Side-chain changes in a minibinder against CTC_01256

The target is the UPF0102 protein CTC_01256 from Clostridium tetani.

Target sequence: MNSYNKQIGNIGEAVAENYLIQNGYIILDRNFSCRVGEIDIIGKDGDIISFLEVKSRYGNLYGSPGESVNFAKQYKIYKTAQLYILKKKLNRFYFRFDVIEIIFNNYNDDYSIRLIKDAFQL

Starting binder sequence: SISPSGQAILSLARRMLQALSDEEQLKRLAAEFAKSIAEEENPADREMLQGYYRLYVERIEEVRQ

Here is the predicted structure of the unmutated complex.
Amino acid sequence: MNSYNKQIGNIGEAVAENYLIQNGYIILDRNFSCRVGEIDIIGKDGDIISFLEVKSRYGNLYGSPGESVNFAKQYKIYKTAQLYILKKKLNRFYFRFDVIEIIFNNYNDDYSIRLIKDAFQL
Amino acid sequence: SISPSGQAILSLARRMLQALSDEEQLKRLAAEFAKSIAEEENPADREMLQGYYRLYVERIEEVRQ
Repeated sequence: MNSYNKQIGNIGEAVAENYLIQNGYIILDRNFSCRVGEIDIIGKDGDIISFLEVKSRYGNLYGSPGESVNFAKQYKIYKTAQLYILKKKLNRFYFRFDVIEIIFNNYNDDYSIRLIKDAFQL
Repeated sequence: SISPSGQAILSLARRMLQALSDEEQLKRLAAEFAKSIAEEENPADREMLQGYYRLYVERIEEVRQ
């Protein structure tokens, strides 16, 4: 168990949550998990229920930030979202899978946040 | 002492915490970290993590002012 890396992730999720609120999202749940998977943030963007994956990156290698949400993880998010919809009786809402990227660079104190709405569909 | 990769991660955590200004949010994060530290079985690692925990305390003090 790497408690330190987990805490870096938890800080990143808090930063993402604040950004989402500033962008008009209503936060419904955090760190929803079940046996099949987990979702970092569940929010409402207007009438759309958004299931969000938070990606925090730091110390990036030279080059481009690569895509990193693999199909196995996307499938787990999808299955977990289905359970959430059923449990909370949200069948009448439209749903979307969003990704929020937070890039903390090692060159200065700047960081960037990029919200990618409708980042994947299964 | 903290290794070079440990120093880089510590610097990162400090910068990430600067992006947070809500006292209650910071307290929740600190409490979650304290719980994880208490669960750490290696005494030397636990002591080192308590040093990192100080960053949270410092940030909380900053936002109170």

All structures and outcomes here come from computed predictions rather than measurements.

Round 1 introduces L10F and R15D. Against the parent sequence, here the starting binder, the variant loses heavily on predicted affinity. Binder Leu10 has no stable contact, while Arg15 grazes target Asn105, Asn106, Asn108 and Asp109. An aspartate might repel that Asp109, but the variant cannot be placed reliably, so the cause is uncertain. Both changes are dropped.

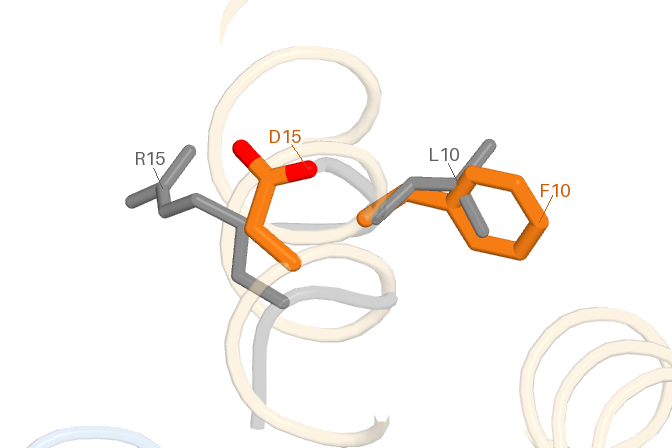
R15D and L10F, with the old binder laid onto the new pose, old side chains gray and new ones orange; target residues, otherwise blue, are too distant to be drawn. Here and below, any dashes link polar atoms that lie close in one sampled model; only those that persist from model to model count as bonds in the text.

Round 2 changes the binder by L10R and Y56Q. Predicted binding is severely impaired, and the parent stays. Binder Tyr56, in helix 3, lies against target Ile11, a hydrophobic contact that glutamine would probably make poorly. With no dependable model of the new complex, the charge added at position 10 cannot be ruled out either.

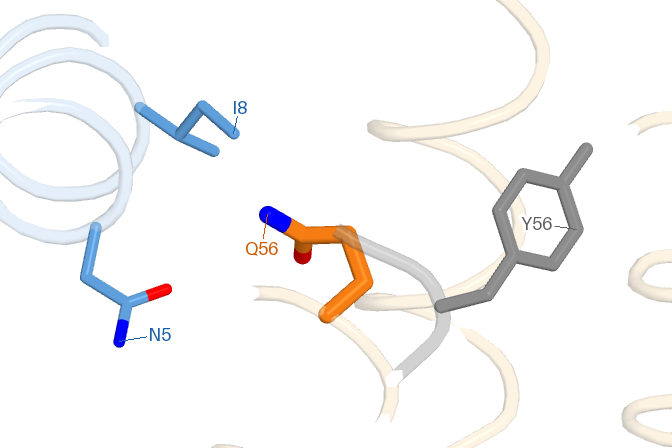
Y56Q, with the old binder laid onto the new pose, beside target Asn5 and Ile8.

In round 3, grafting I9G and L12A onto the parent sequence improves its predicted grip. In binder helix 1, Gly9 only brushes target Tyr4, where isoleucine packed, while Ala12 keeps the contact with target Tyr58. Binder Leu49 and Tyr52 also lose their packing against target Tyr4, as Leu29 does against target Asn10. These losses do not explain the gain. Both changes carry forward.

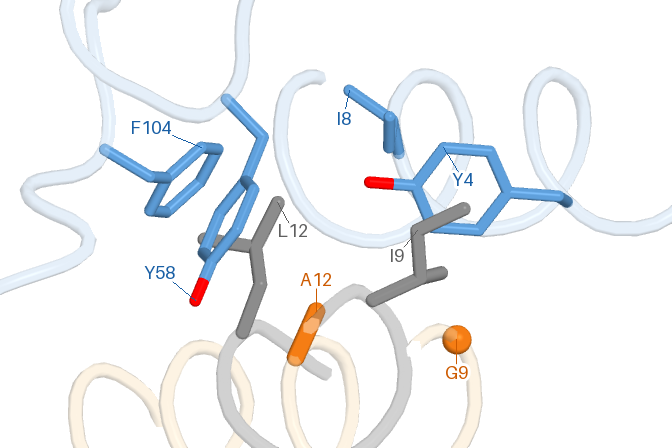
L12A and I9G with target Tyr4, Ile8, Tyr58 and Phe104.

With A12E, L49K and Y52F in place in round 4, predicted binding is about the same as for the parent sequence. Binder Glu12 adds a hydrogen bond to target Tyr4, Lys49 settles against target Ser3, and Phe52 reaches target Tyr4 as well as Gln7. The cost of partly burying two new charges may offset these contacts. The parent is retained.

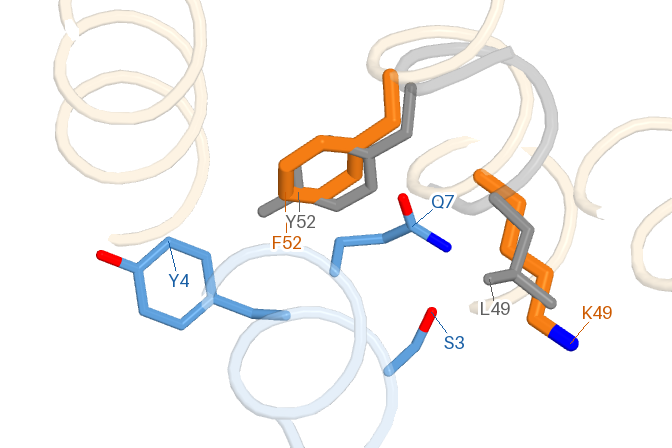
Y52F and L49K with target Ser3, Tyr4 and Gln7.

Upon R15L, Q25K and R28H in round 5, the complex is predicted to form far less readily. In the parent, Arg15 rests against target Asn106, Asn108 and Asp109, and Gln25 hydrogen-bonds to target Asn18 and the Ala14 backbone. Binder Arg28 forms a salt bridge with target Glu17, though it also lies near the like-charged Arg30. Disturbing all three polar sites may be too much, but the variant's binding mode is unresolved. It is discarded.

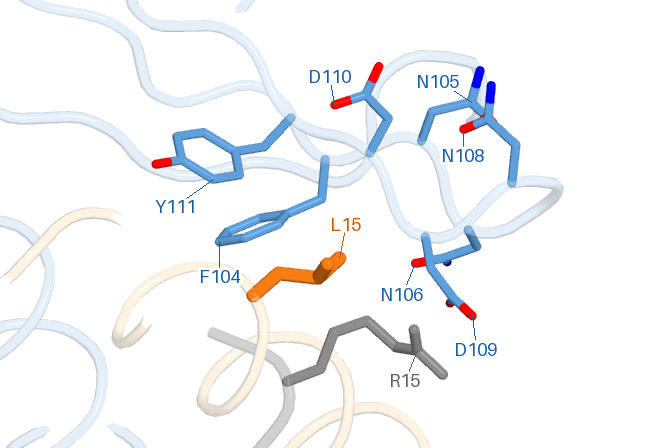
R15L with target Phe104, Asn105, Asn106, Asn108, Asp109, Asp110 and Tyr111.

In round 6, the R28V and Y56R variant loses to the parent sequence by a wide margin on predicted affinity. Valine cannot keep the salt bridge to target Glu17, and a flexible, charged arginine replaces the tyrosine that now hydrogen-bonds to target Gln7. Either could matter, and no trustworthy complex emerges to separate them. Neither is kept.

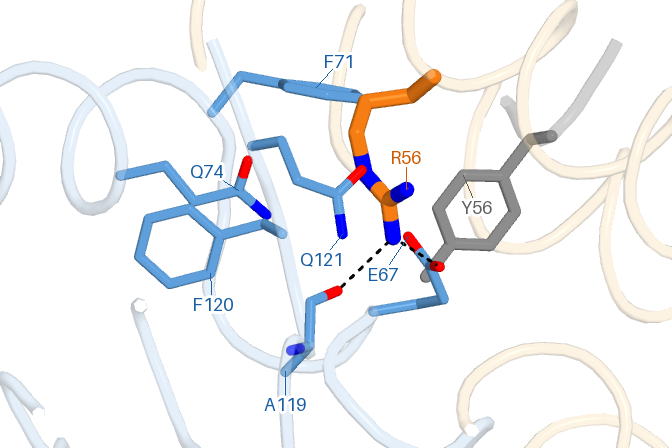
Y56R, with the old binder laid onto the new pose, near target Glu67, Phe71, Gln74 and Phe120.

Round 7 changes the binder by G9D, L20I and Y56N. What follows is weaker predicted binding, so the parent stands. Binder Asp9 hydrogen-bonds to target Tyr4, but Ile20, in a loop, keeps target Ala14 and Val15 while losing Ile11. The short Asn56 lacks tyrosine's bond to target Gln7. The binder also shifts, and its Met16 leaves target Ile8 and Tyr58. New polar contacts apparently fail to repay these losses.

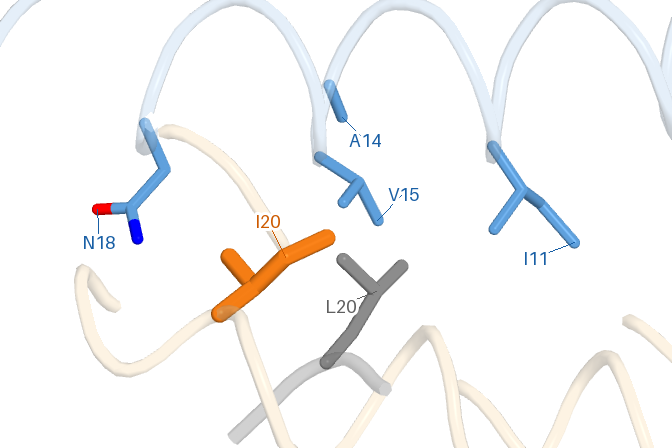
L20I with target Ile11, Ala14, Val15 and Asn18.

In round 8, grafting G9I, E32N and Y52F onto the parent sequence tightens its predicted hold. Binder Ile9 again packs against target Tyr4, and position 32 has no lasting contact before or after. Where Tyr52 met only target Gln7, Phe52 also covers Tyr4 and Ile8, perhaps because a ring without a hydroxyl suits this largely nonpolar patch. Binder Leu29 and Tyr56 gain packing against target Ile11. The three changes share the credit and enter the parent.

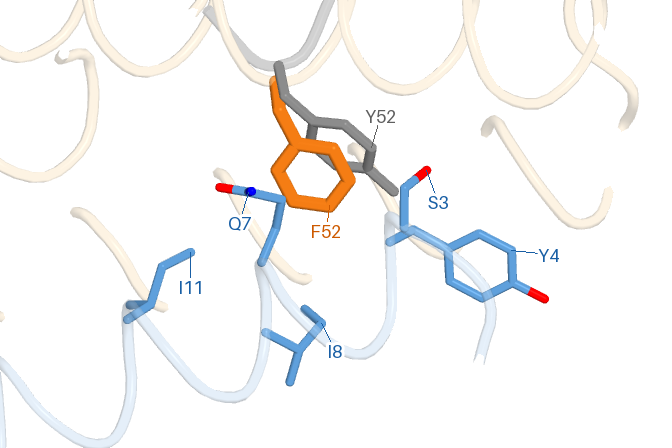
Y52F with target Ser3, Tyr4, Gln7, Ile8 and Ile11.

With M16H and Q25E in place in round 9, predicted binding is far weaker than for the parent sequence. Binder Met16 lies among target Ile8, Ile11 and Phe104, a hydrophobic setting likely to disfavor histidine. Glutamate at 25 lacks the amide that lets glutamine donate a hydrogen bond to the target's Ala14 backbone. Both explanations are inferences, since the variant finds no convincing placement. It is set aside.

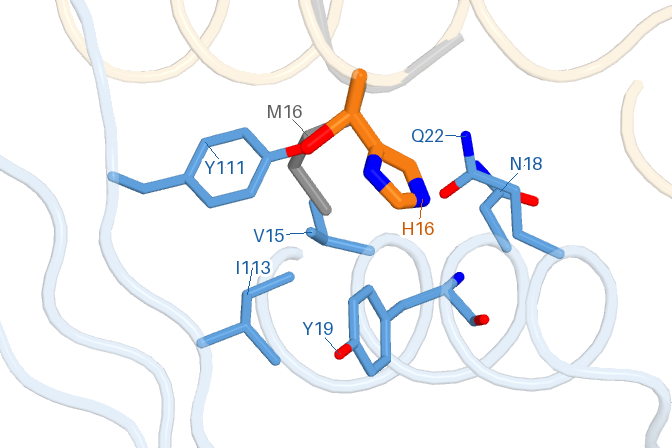
M16H, with the old binder laid onto the new pose, near target Val15, Asn18, Tyr19 and Tyr111.

Upon A12L and M16D in round 10, the complex is expected to form much less readily, and the parent is unchanged. Leucine enlarges the side chain facing target Tyr58, while aspartate puts a charge where methionine met target Ile8, Ile11 and Phe104. Burying that charge seems the likelier problem, although the modelled arrangement is too uncertain to confirm it.

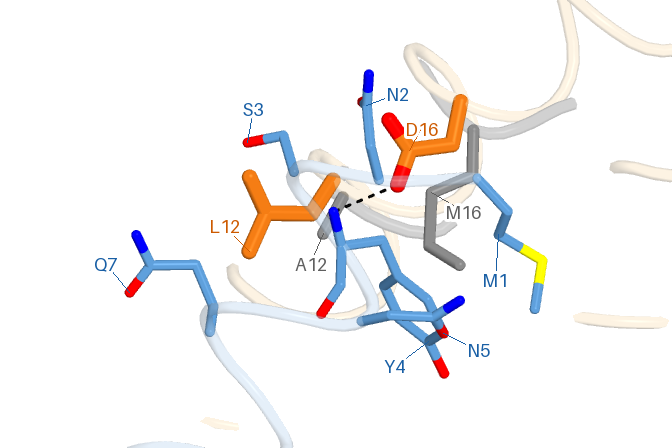
M16D and A12L, with the old binder laid onto the new pose, near target Asn2, Ser3, Tyr4 and Gln7.

In round 11, the F33A and E40W variant wins on predicted affinity against the parent sequence and replaces it. Ala33, in binder helix 2, gives up most of phenylalanine's contact with target Gln7. In the following loop, Trp40 lies against target Ser3, which glutamate only skimmed. Binder Asn32 now hydrogen-bonds to target Gln7 and Asn10, and Leu49 also reaches that Gln7. Removing the ring may give these residues room, though the tryptophan could matter as much.

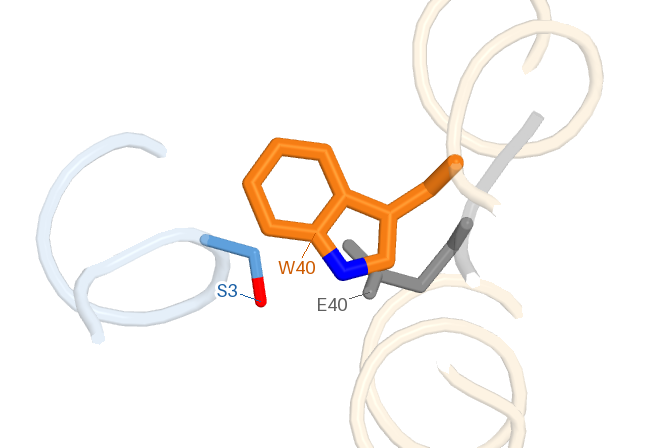
E40W with target Ser3.

Round 12 changes the binder by A12G and F52I, with no net effect on predicted binding. Gly12 nearly loses touch with target Tyr58, and Ile52 holds target Tyr4 and Gln7 but gives up Ile8 and Ile11. Other contacts rearrange, with binder Leu49 moving from target Gln7 to Tyr4, yet they do not clearly explain why less packing is tolerated. The parent stays.

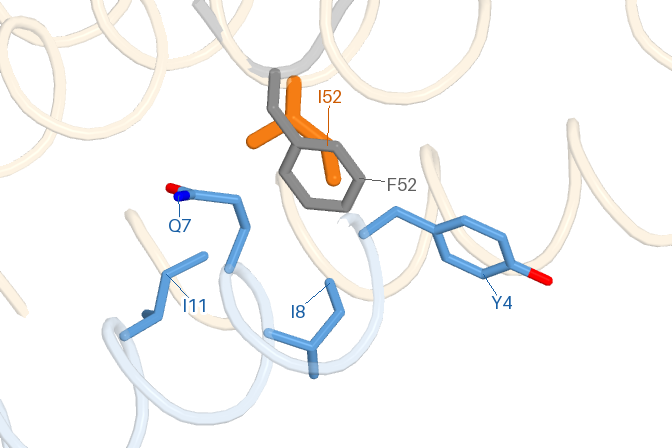
F52I with target Tyr4, Gln7, Ile8 and Ile11.

In round 13, grafting Q18S, Q25A and F52I onto the parent sequence leaves its predicted grip about the same. Binder Ser18 picks up a contact with target Asp109, Ala25 loses the hydrogen bonds to target Ala14 and Asn18, and Ile52 again covers less than phenylalanine. The bonds from Gln25 thus seem dispensable here, unless new contacts compensate. None of the changes is adopted.

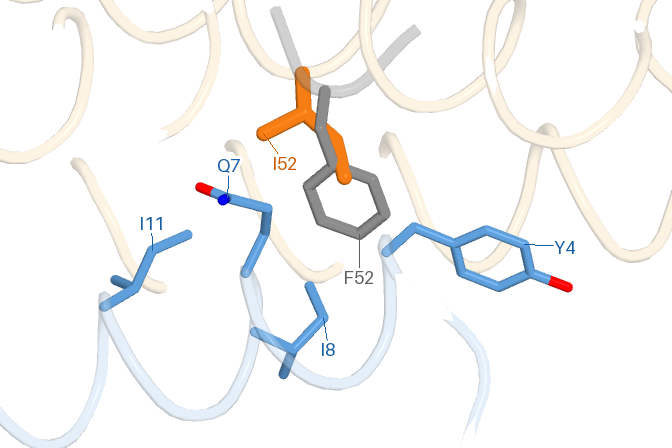
F52I in this variant, beside target Tyr4, Gln7, Ile8 and Ile11.

With L17D and L20V in place in round 14, modelled binding is much weaker than for the parent sequence. Binder Leu17 packs against target Ile11, which Asp17 scarcely reaches, whereas Val20 preserves the contacts with target Ala14 and Val15. Binder Asn32 also loses its bond to target Gln7. A charge beside the hydrophobic patch is the more plausible cause, though the smaller valine may contribute. Both are dropped.

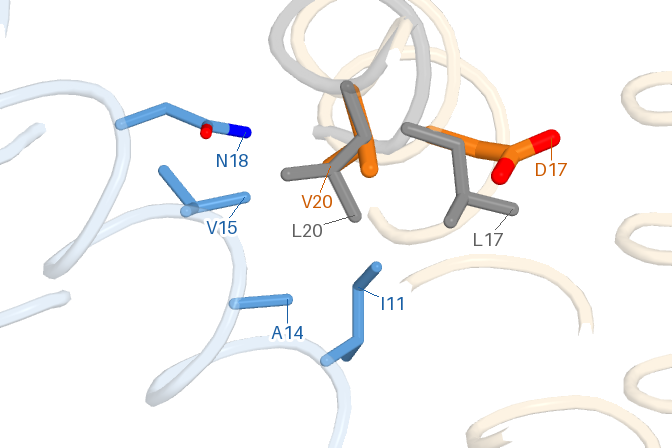
L20V and L17D, with the old binder laid onto the new pose, beside target Ile11, Ala14, Val15 and Asn18.

Upon A12L and N32D in round 15, the complex is predicted to form more readily. Binder Asp32 keeps the hydrogen bonds to target Gln7 and Asn10, and its charge adds a salt bridge to target Lys6. Leu12 meets target Phe104 and Asp110 instead of Tyr58, and binder Arg15 pairs with that Asp110. Better charge matching probably helps, and leucine's acceptance here points to M16D as the trouble in round 10. Both changes carry forward.

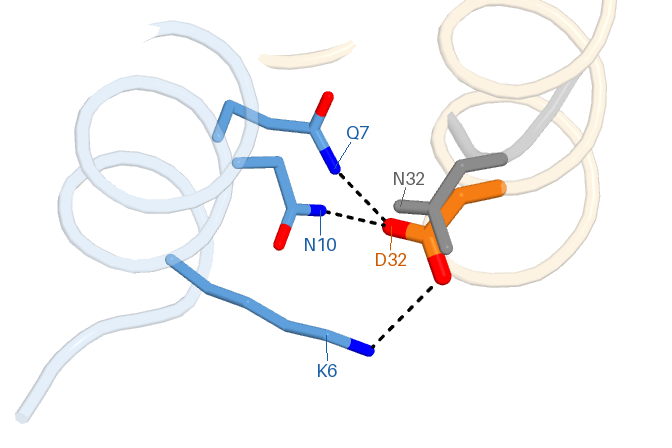
N32D with target Lys6, Gln7 and Asn10.

In round 16, the M16L, A19E and M48Q variant loses on predicted affinity against the parent sequence. Binder Leu16 retains target Ile11, Phe104 and Tyr111 but misses Val15, perhaps lacking methionine's reach. Position 19 trades a backbone hydrogen bond to target Asn18 for a bond and packing with target Tyr111. Gln48 still touches target Tyr4, with a more polar side chain. No single change can be blamed, and none is kept.

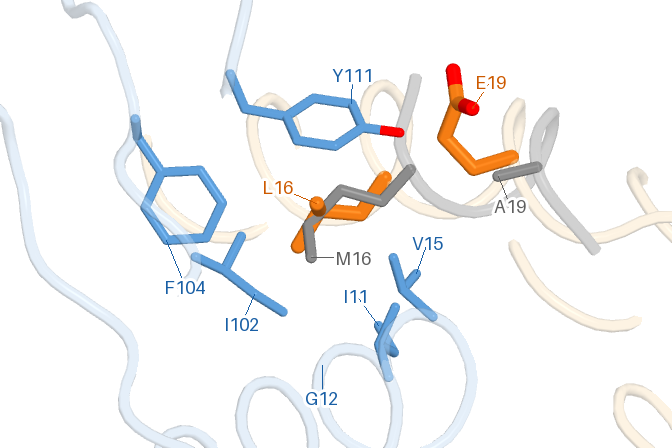
M16L and A19E with target Ile11, Val15, Ile102, Phe104 and Tyr111.

The best design overall comes from round 15 and is predicted to bind far better than the start. Positions 9 and 12 have returned to their starting residues, leaving E32D, F33A, E40W and Y52F as the net changes.

Final binder sequence: SISPSGQAILSLARRMLQALSDEEQLKRLAADAAKSIAEWENPADREMLQGFYRLYVERIEEVRQ

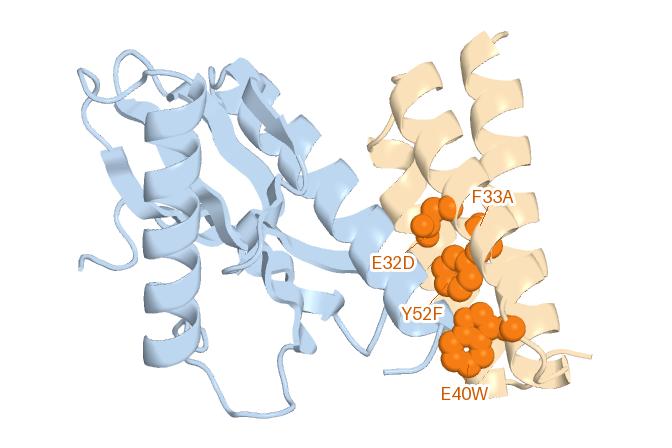
The whole final complex, with the target pale blue, the binder pale orange and side chains that differ from the start as orange spheres.

The predictions favor a binder that covers the target's helical stretch of Tyr4, Ile8, Ile11, Ala14 and Val15, and its strand residues Phe104 and Tyr111, with hydrophobic side chains. Binder Met16, Leu17, Leu20 and Tyr56 appear central, since every variant altering one of them fares worse, although always with other changes present. Binder Ile9, Leu12 and Phe52 extend this surface at positions that also tolerate smaller residues.

Around that core, the predictions favor aspartate at binder position 32 facing target Lys6, Gln7 and Asn10, and arginine at 15 facing target Asp110. They also favor a small residue at 33 combined with tryptophan at 40 against target Ser3. They argue against polar or charged replacements at binder positions 16 and 17, against giving up the ring at 56, and against removing Arg15 or Arg28, whose replacement appears only in variants predicted to bind far worse.